A surface made largely of loops, with greasy side chains lying close to charged ones, poses a double problem for a binder, which must cover the nonpolar groups without depriving the charges of water or a partner. The site considered here, on a lipid/polyisoprenoid-binding YceI-like domain-containing protein from Arcobacteraceae, was of this kind.

The target sequence was: MFKILVILSLTLFASANSLTVQNGEITAHTEVLGDNQINPSTKDVKSDLTMTDSIESIKGKIYFDTSSLISDKKTRDEHMYELLNMEKSKTISFDIKSITKIENDYEIKGALTLNGVTKNIKAKISINQKNNEISLNGNFSFNLTDFSMEPPKLMFLTVRNQIDISYHINLEAK

The starting design, a three-helix minibinder of 64 residues, was: GKTPEELEAEAKELYFKLVAQGKGKTAFKYIDAFVDKAYKFETEEEEIESLEDLIKKMKELLNQ

A model of the two together, with the target as the first chain:
Amino acid sequence: MFKILVILSLTLFASANSLTVQNGEITAHTEVLGDNQINPSTKDVKSDLTMTDSIESIKGKIYFDTSSLISDKKTRDEHMYELLNMEKSKTISFDIKSITKIENDYEIKGALTLNGVTKNIKAKISINQKNNEISLNGNFSFNLTDFSMEPPKLMFLTVRNQIDISYHINLEAK
Amino acid sequence: GKTPEELEAEAKELYFKLVAQGKGKTAFKYIDAFVDKAYKFETEEEEIESLEDLIKKMKELLNQ
């Protein structure tokens, strides 16, 4: 009397490209009164990113080892690693939550993890694709205190609470 | 002689005078070099000698 109900589950396999870093640099700019050229940076940018059919489909993480941040002073680098809690938080990462096109650019939302603290960041980003090459370029700012860090001191000089990040990352889709 | 606290206060005053003269970059290099040495101080005498050297350099810079 009743026909057999056949539940057909259709499994869709979306093809996703892995996005690997070809080259990149992330620079953290800060200042003290009298010197506005404190710019630790890393060129050892890593990714665990995928893309399916569009720039807006990019998801995953961009990260680097805390120990790859280098300034012009090794002793300052060592104290920076202590401030960043490197022994317990060995990487600094940005987990992409969404990318939305806005006019000629994009808005990126993601979670920045720094010093073991995770905060949401929303910023304008320039993303360009030419064939299988994708470039990410942009900047954003954060306050050290938002990540449970106290602005460090050099004698009587206090480092600015606001850190300005700039980045240039070239990826290849494979 | 002066205490380390008194010497640091003198260095602070000189530093801001140097910044006001547009010499902040060089003054900061002197601070940075002092801090590098300070991580290795084992005695108060070493601290005093290095602070006195810092102050001397800042005074020389002021008079340029």

The target offered a hydrophobic loop from Leu154 to Leu157, another loop around Leu33 and Gly34, and a polar stretch including Asp72, Lys73, Thr75, Arg76 and His79. The binder's first helix met the two loops, while its second reached all three regions. In each round, substitutions were made in the best binder so far, termed the parent. Nothing was measured: the structures were computed, and every change in binding reflects a prediction model's assessment of the interface.

The first round put leucine in place of both Tyr15 and Tyr39, and predicted binding was much weaker. Tyr15 had lain against the target's Leu33, Phe156 and Leu157 and hydrogen-bonded to the Leu33 backbone, while Tyr39 had hydrogen-bonded to the target's His79. Leucine can make neither bond, which may explain the loss, but the variant could not be placed reliably on the target.

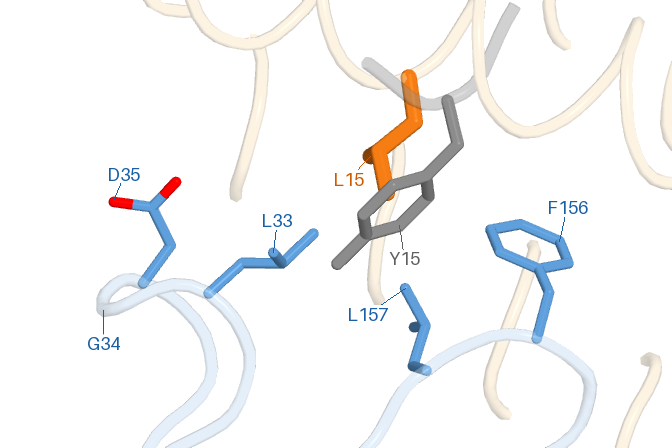
Leucine in place of Tyr15 near target Leu33, Phe156 and Leu157, with the old side chain gray, the new one orange and target residues blue. The close-ups each come from a single predicted structure, whose polar contacts are dashed; the description keeps to bonds found in a majority of the models.

With glutamate in place of Asp32 and tyrosine in place of Phe34, both in the second helix, the binder was predicted to bind more tightly. The longer acid kept the salt bridge to the target's Arg76 but gave up that to Lys73, and the new ring still rested on target Met155. Binder Lys25 also gained a salt bridge to target Asp72. Neither substitution could be credited alone, and both passed into the new parent.

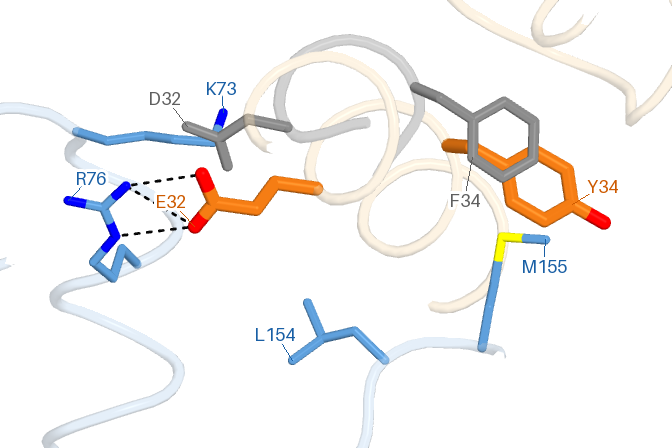
Glutamate at 32 and tyrosine at 34, with target Lys73, Arg76, Leu154 and Met155.

Glutamate in place of Val19, together with arginine in place of Leu51, was predicted to destabilize the complex greatly. Val19 had touched the target's Gly34, and Leu51, in the third helix, its Met155. Neither charged replacement held a lasting contact, probably because both preferred water to these uncharged surfaces.

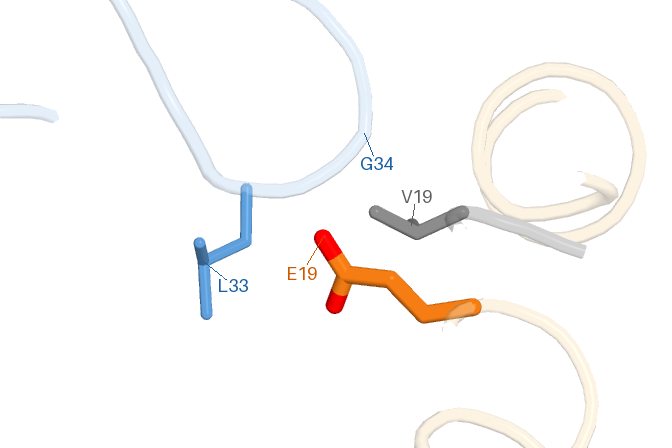
Glutamate in place of Val19, with target Leu33 and Gly34.

The fourth round placed tyrosine, valine and serine in place of Glu8, Lys12 and Val19 in the first helix, and predicted binding was far weaker. The tyrosine added a hydrogen bond to the backbone of target Phe156, and the valine still touched that residue. Serine, however, lost hold of target Gly34, and binder Lys25 lost its salt bridge, changes that may have outweighed the gain.

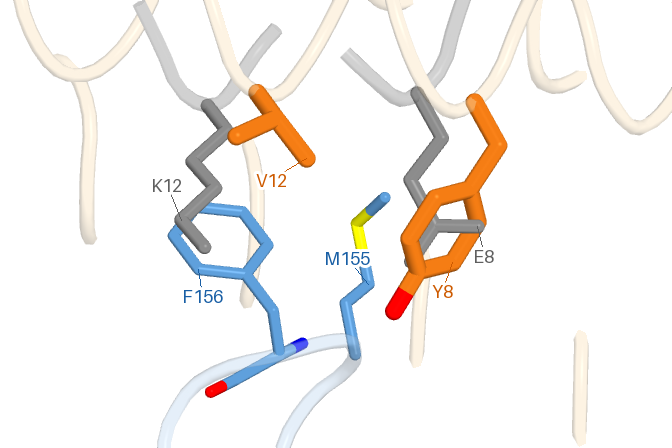
Tyrosine at 8 and valine at 12, with target Met155 and Phe156.

Phenylalanine in place of both Glu42 and Leu54 left predicted binding essentially unchanged, and the parent was retained. Position 42, in a loop, remained out of contact. The ring at 54 reached the target's Phe156 as well as Met155, but binder Glu8 lost Met155 and Lys25 lost its salt bridge, so gains and losses perhaps cancelled.

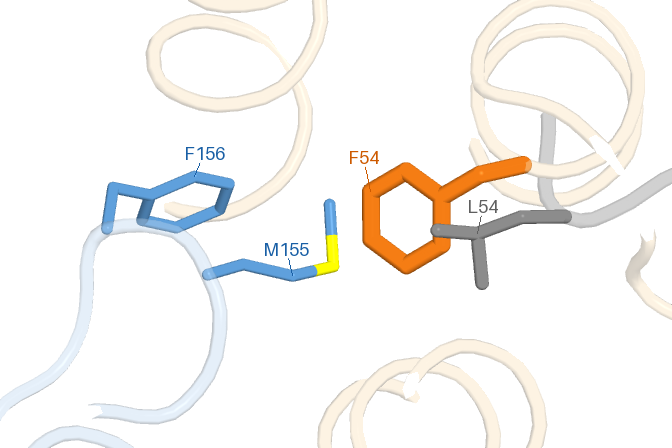
Phenylalanine in place of Leu54, with target Met155 and Phe156.

A variant with tyrosine in place of both Ala11 and Lys12 was predicted to bind much more weakly. Tyr11 lay against the target's Met155 and Phe156, which alanine had only grazed, and Tyr12 kept the contact with Phe156, while binder Glu8 lost Met155. These contacts did not account for so large a decline.

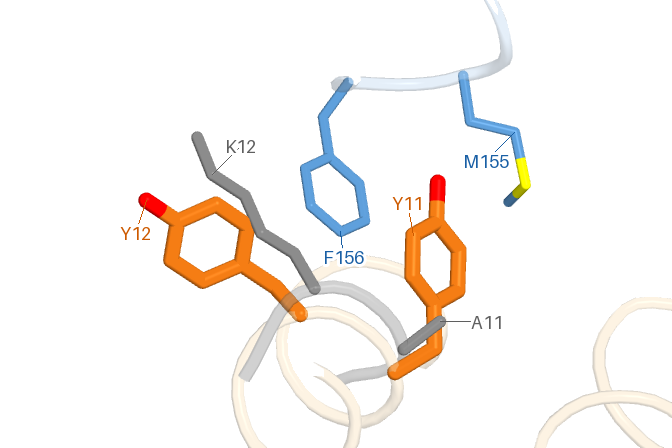
Tyrosines at 11 and 12, with target Met155 and Phe156.

In the seventh round, histidine in place of Tyr34 and tyrosine in place of Phe41 were predicted to stabilize the complex. The smaller ring at 34 still met the target's Met155, whereas loop position 41 lost its contacts with target Glu78 and His79. The contacts offered no clear reason for the gain. This variant became the parent.

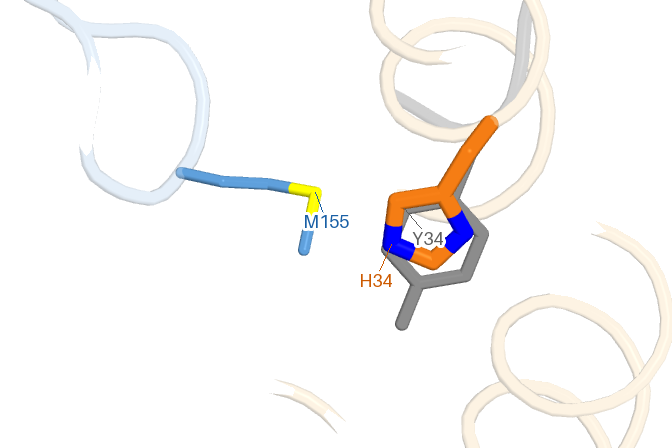
Histidine in place of Tyr34, with target Met155.

Predicted binding was stronger with aspartate in place of Ala33, histidine in place of Val35 and phenylalanine restored in place of Tyr41. Binder Asp33 formed a salt bridge with the target's Lys73, where alanine had made no firm contact. Binder His35 lay against target Leu154, as valine had, and position 41 stayed clear of the target. The added charge pair was a plausible but untested cause, and all three substitutions were carried forward.

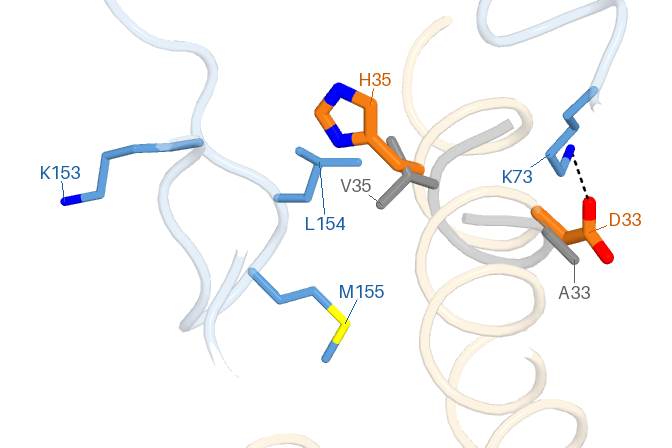
Aspartate at 33 and histidine at 35, with target Lys73, Lys153, Leu154 and Met155.

Valine in place of Phe28, combined with glycine in place of Glu32, made predicted binding far weaker. Phe28 had spanned both target loops, touching Val32, Asp35, Ile38, Leu154 and Leu157; valine no longer reached Ile38 or Leu154. Glycine forfeited the salt bridge to target Arg76, and its flexibility may also have loosened the helix.

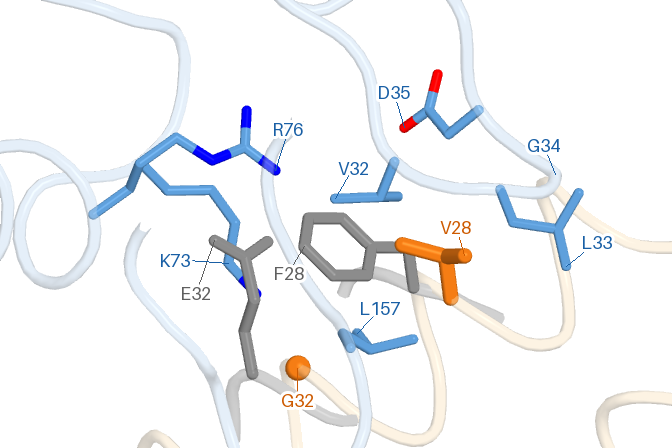
Valine at 28 and glycine at 32, with target Val32, Asp35, Lys73, Arg76 and Leu157.

The tenth round, with aspartate in place of Lys12 and threonine in place of Gly24, was predicted to destabilize the complex substantially. Asp12 still touched the target's Phe156, though it had less hydrocarbon to offer than lysine. Thr24 only skirted target Gly34, yet binder Tyr15 and Val19 both lost that residue, suggesting a shift in how the loop was held.

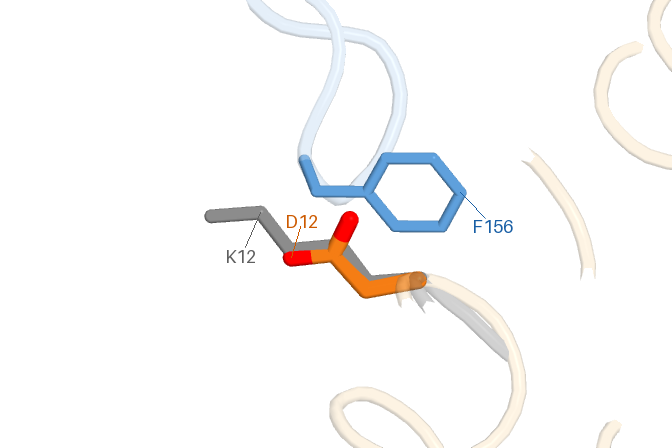
Aspartate in place of Lys12 beside target Phe156, with the parent overlaid on the new pose.

When proline was put in place of Gly24 and leucine in place of Met58, the binder was predicted to bind far more weakly. Position 58 lay away from the interface in both designs. Proline pressed against the target's Gly34, but binder Tyr15 lost that contact and Lys25 lost target Asp35 and Gln37. Added bulk at 24 may have crowded this loop.

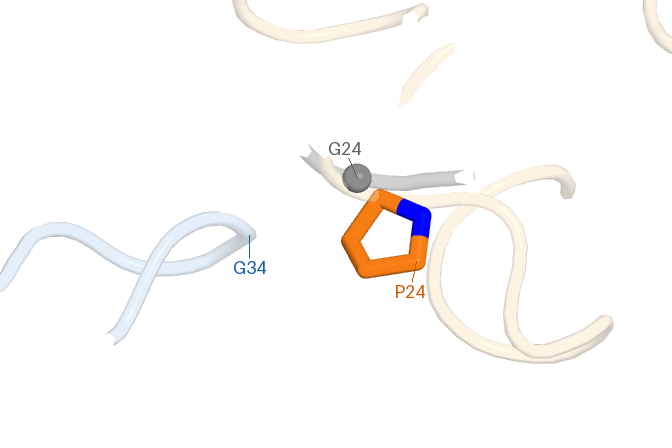
Proline in place of Gly24, with target Gly34.

Serine in place of Ala11 and leucine in place of Glu32 gave much weaker predicted binding. Like alanine, serine only brushed the target's Met155 and Phe156. Leucine kept the contact with target Leu154 but lost Lys73 and could not pair with Arg76. Binder Asp33 took over that salt bridge, apparently without making up the difference.

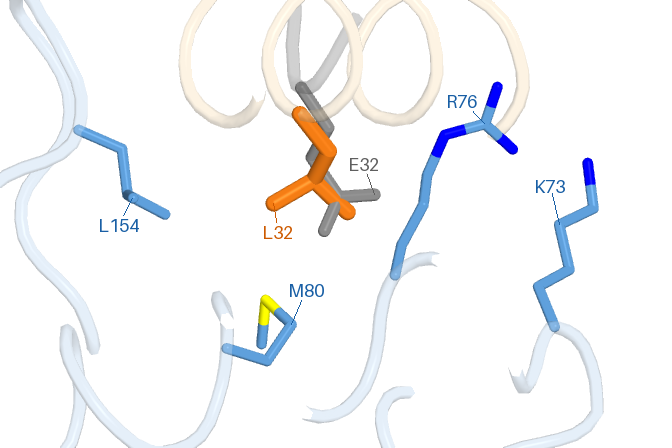
Leucine in place of Glu32, with target Lys73, Arg76, Met80 and Leu154.

With methionine in place of Phe28 and arginine in place of Lys29, predicted binding was weaker. Methionine retained the target's Leu154 but missed Ile38 and Leu157. Arginine kept the salt bridge to target Asp72 and added a hydrogen bond to its backbone, but came close to the target's Arg76. Either the thinner packing or the repulsion could have been responsible.

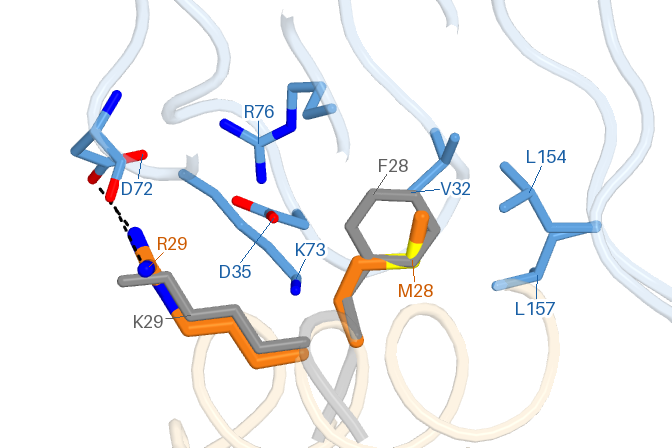
Methionine at 28 and arginine at 29, with target Val32, Asp72, Arg76, Leu154 and Leu157.

Asparagine in place of Val19, tryptophan in place of Ile31 and histidine in place of Tyr39 were together predicted to destabilize the complex severely. The parent's residues had met, respectively, the target's Gly34, its loop from Leu154 to Leu157, and its His79. Tryptophan may have been too large for the space isoleucine filled, but no trustworthy binding arrangement emerged to test this.

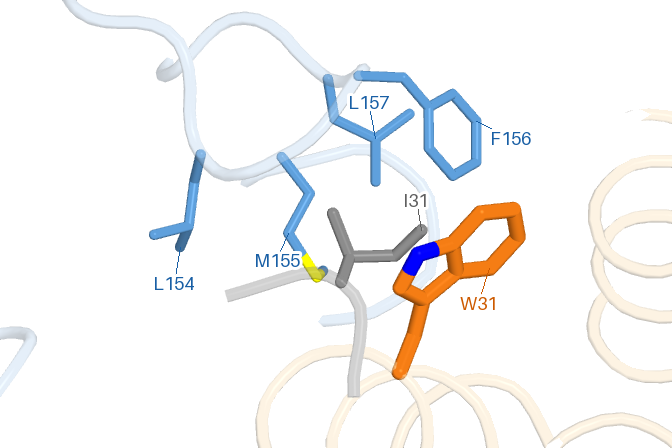
Tryptophan in place of Ile31, with target Leu154, Met155, Phe156 and Leu157.

The fifteenth round introduced serine in place of Gly24, aspartate in place of Glu32 and alanine in place of Asp33, and predicted binding was much weaker. Binder Asp32 paired with the target's Lys73 and Arg76 but fell short of Leu154, and alanine lost the salt bridge from position 33. As with threonine and proline at 24, binder Tyr15 lost target Gly34.

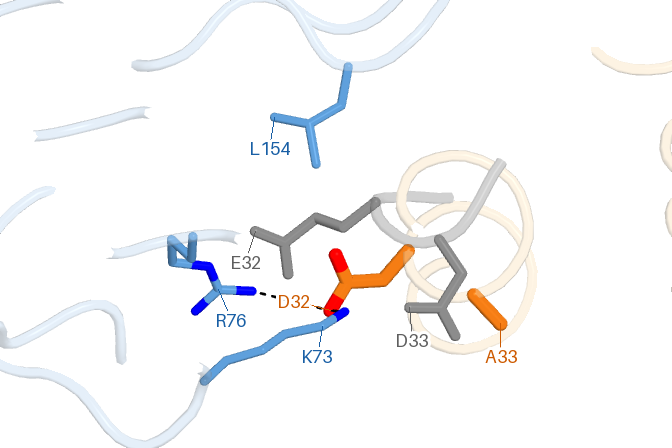
Aspartate at 32 and alanine at 33, with target Lys73, Arg76 and Leu154.

A binder with glutamate in place of both Lys29 and Asp33 was predicted to bind much more weakly. Reversing the charge at 29 exchanged a salt bridge to target Asp72 for one to Lys73 and brought the acid near the target's Asp35, a likely repulsion. Binder Glu33 hydrogen-bonded to target Thr75 instead of pairing with Lys73.

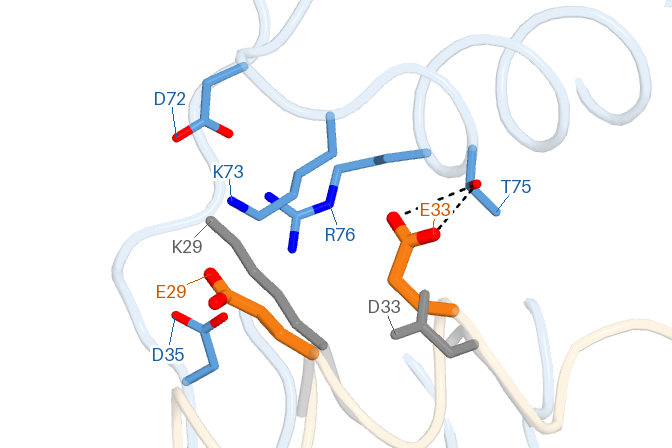
Glutamates at 29 and 33, with target Asp35, Asp72, Lys73, Thr75 and Arg76.

The best design was therefore that of the eighth round. It differed from the start by Glu32, Asp33, His34 and His35, and was predicted to bind far more tightly, through a confidently modelled interface.

Its sequence was: GKTPEELEAEAKELYFKLVAQGKGKTAFKYIEDHHDKAYKFETEEEEIESLEDLIKKMKELLNQ

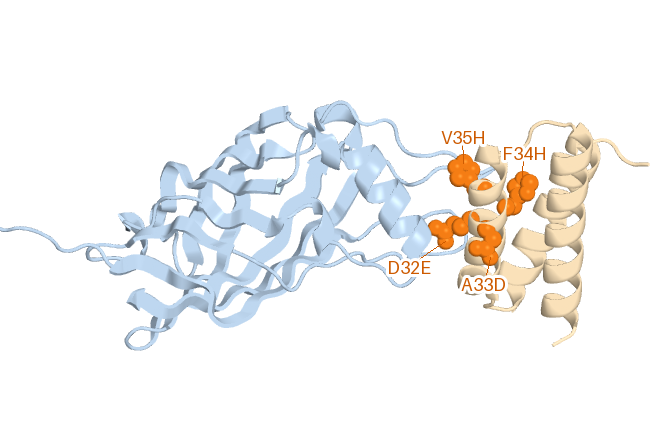
The final complex, with the target pale blue, the binder pale orange and the side chains that differ from the start as orange spheres.

Because substitutions were tested in groups, preferences at single positions remained inferences. The predictions favored a nonpolar centre on the binder, with aromatic Tyr15 and Phe28 bridging the target's two loops, medium-sized Ile31 against the stretch from Leu154 to Leu157, and nonpolar Val19 and tiny Gly24 near the target's Gly34. Histidines at binder positions 34 and 35 suited target Met155 and Leu154, and the favored designs kept Lys12 beside target Phe156 and Tyr39 beside target His79.

Around this centre the predictions favored matched charges: binder Lys25 and Lys29 for target Asp72, Glu32 for target Arg76, and Asp33 and Asp36 for target Lys73. They argued against polar residues at binder position 19, any side chain at 24, smaller ones at 28, an acid at 29, loss of the acid at 32, and extra aromatic bulk at 11, 12 or 31.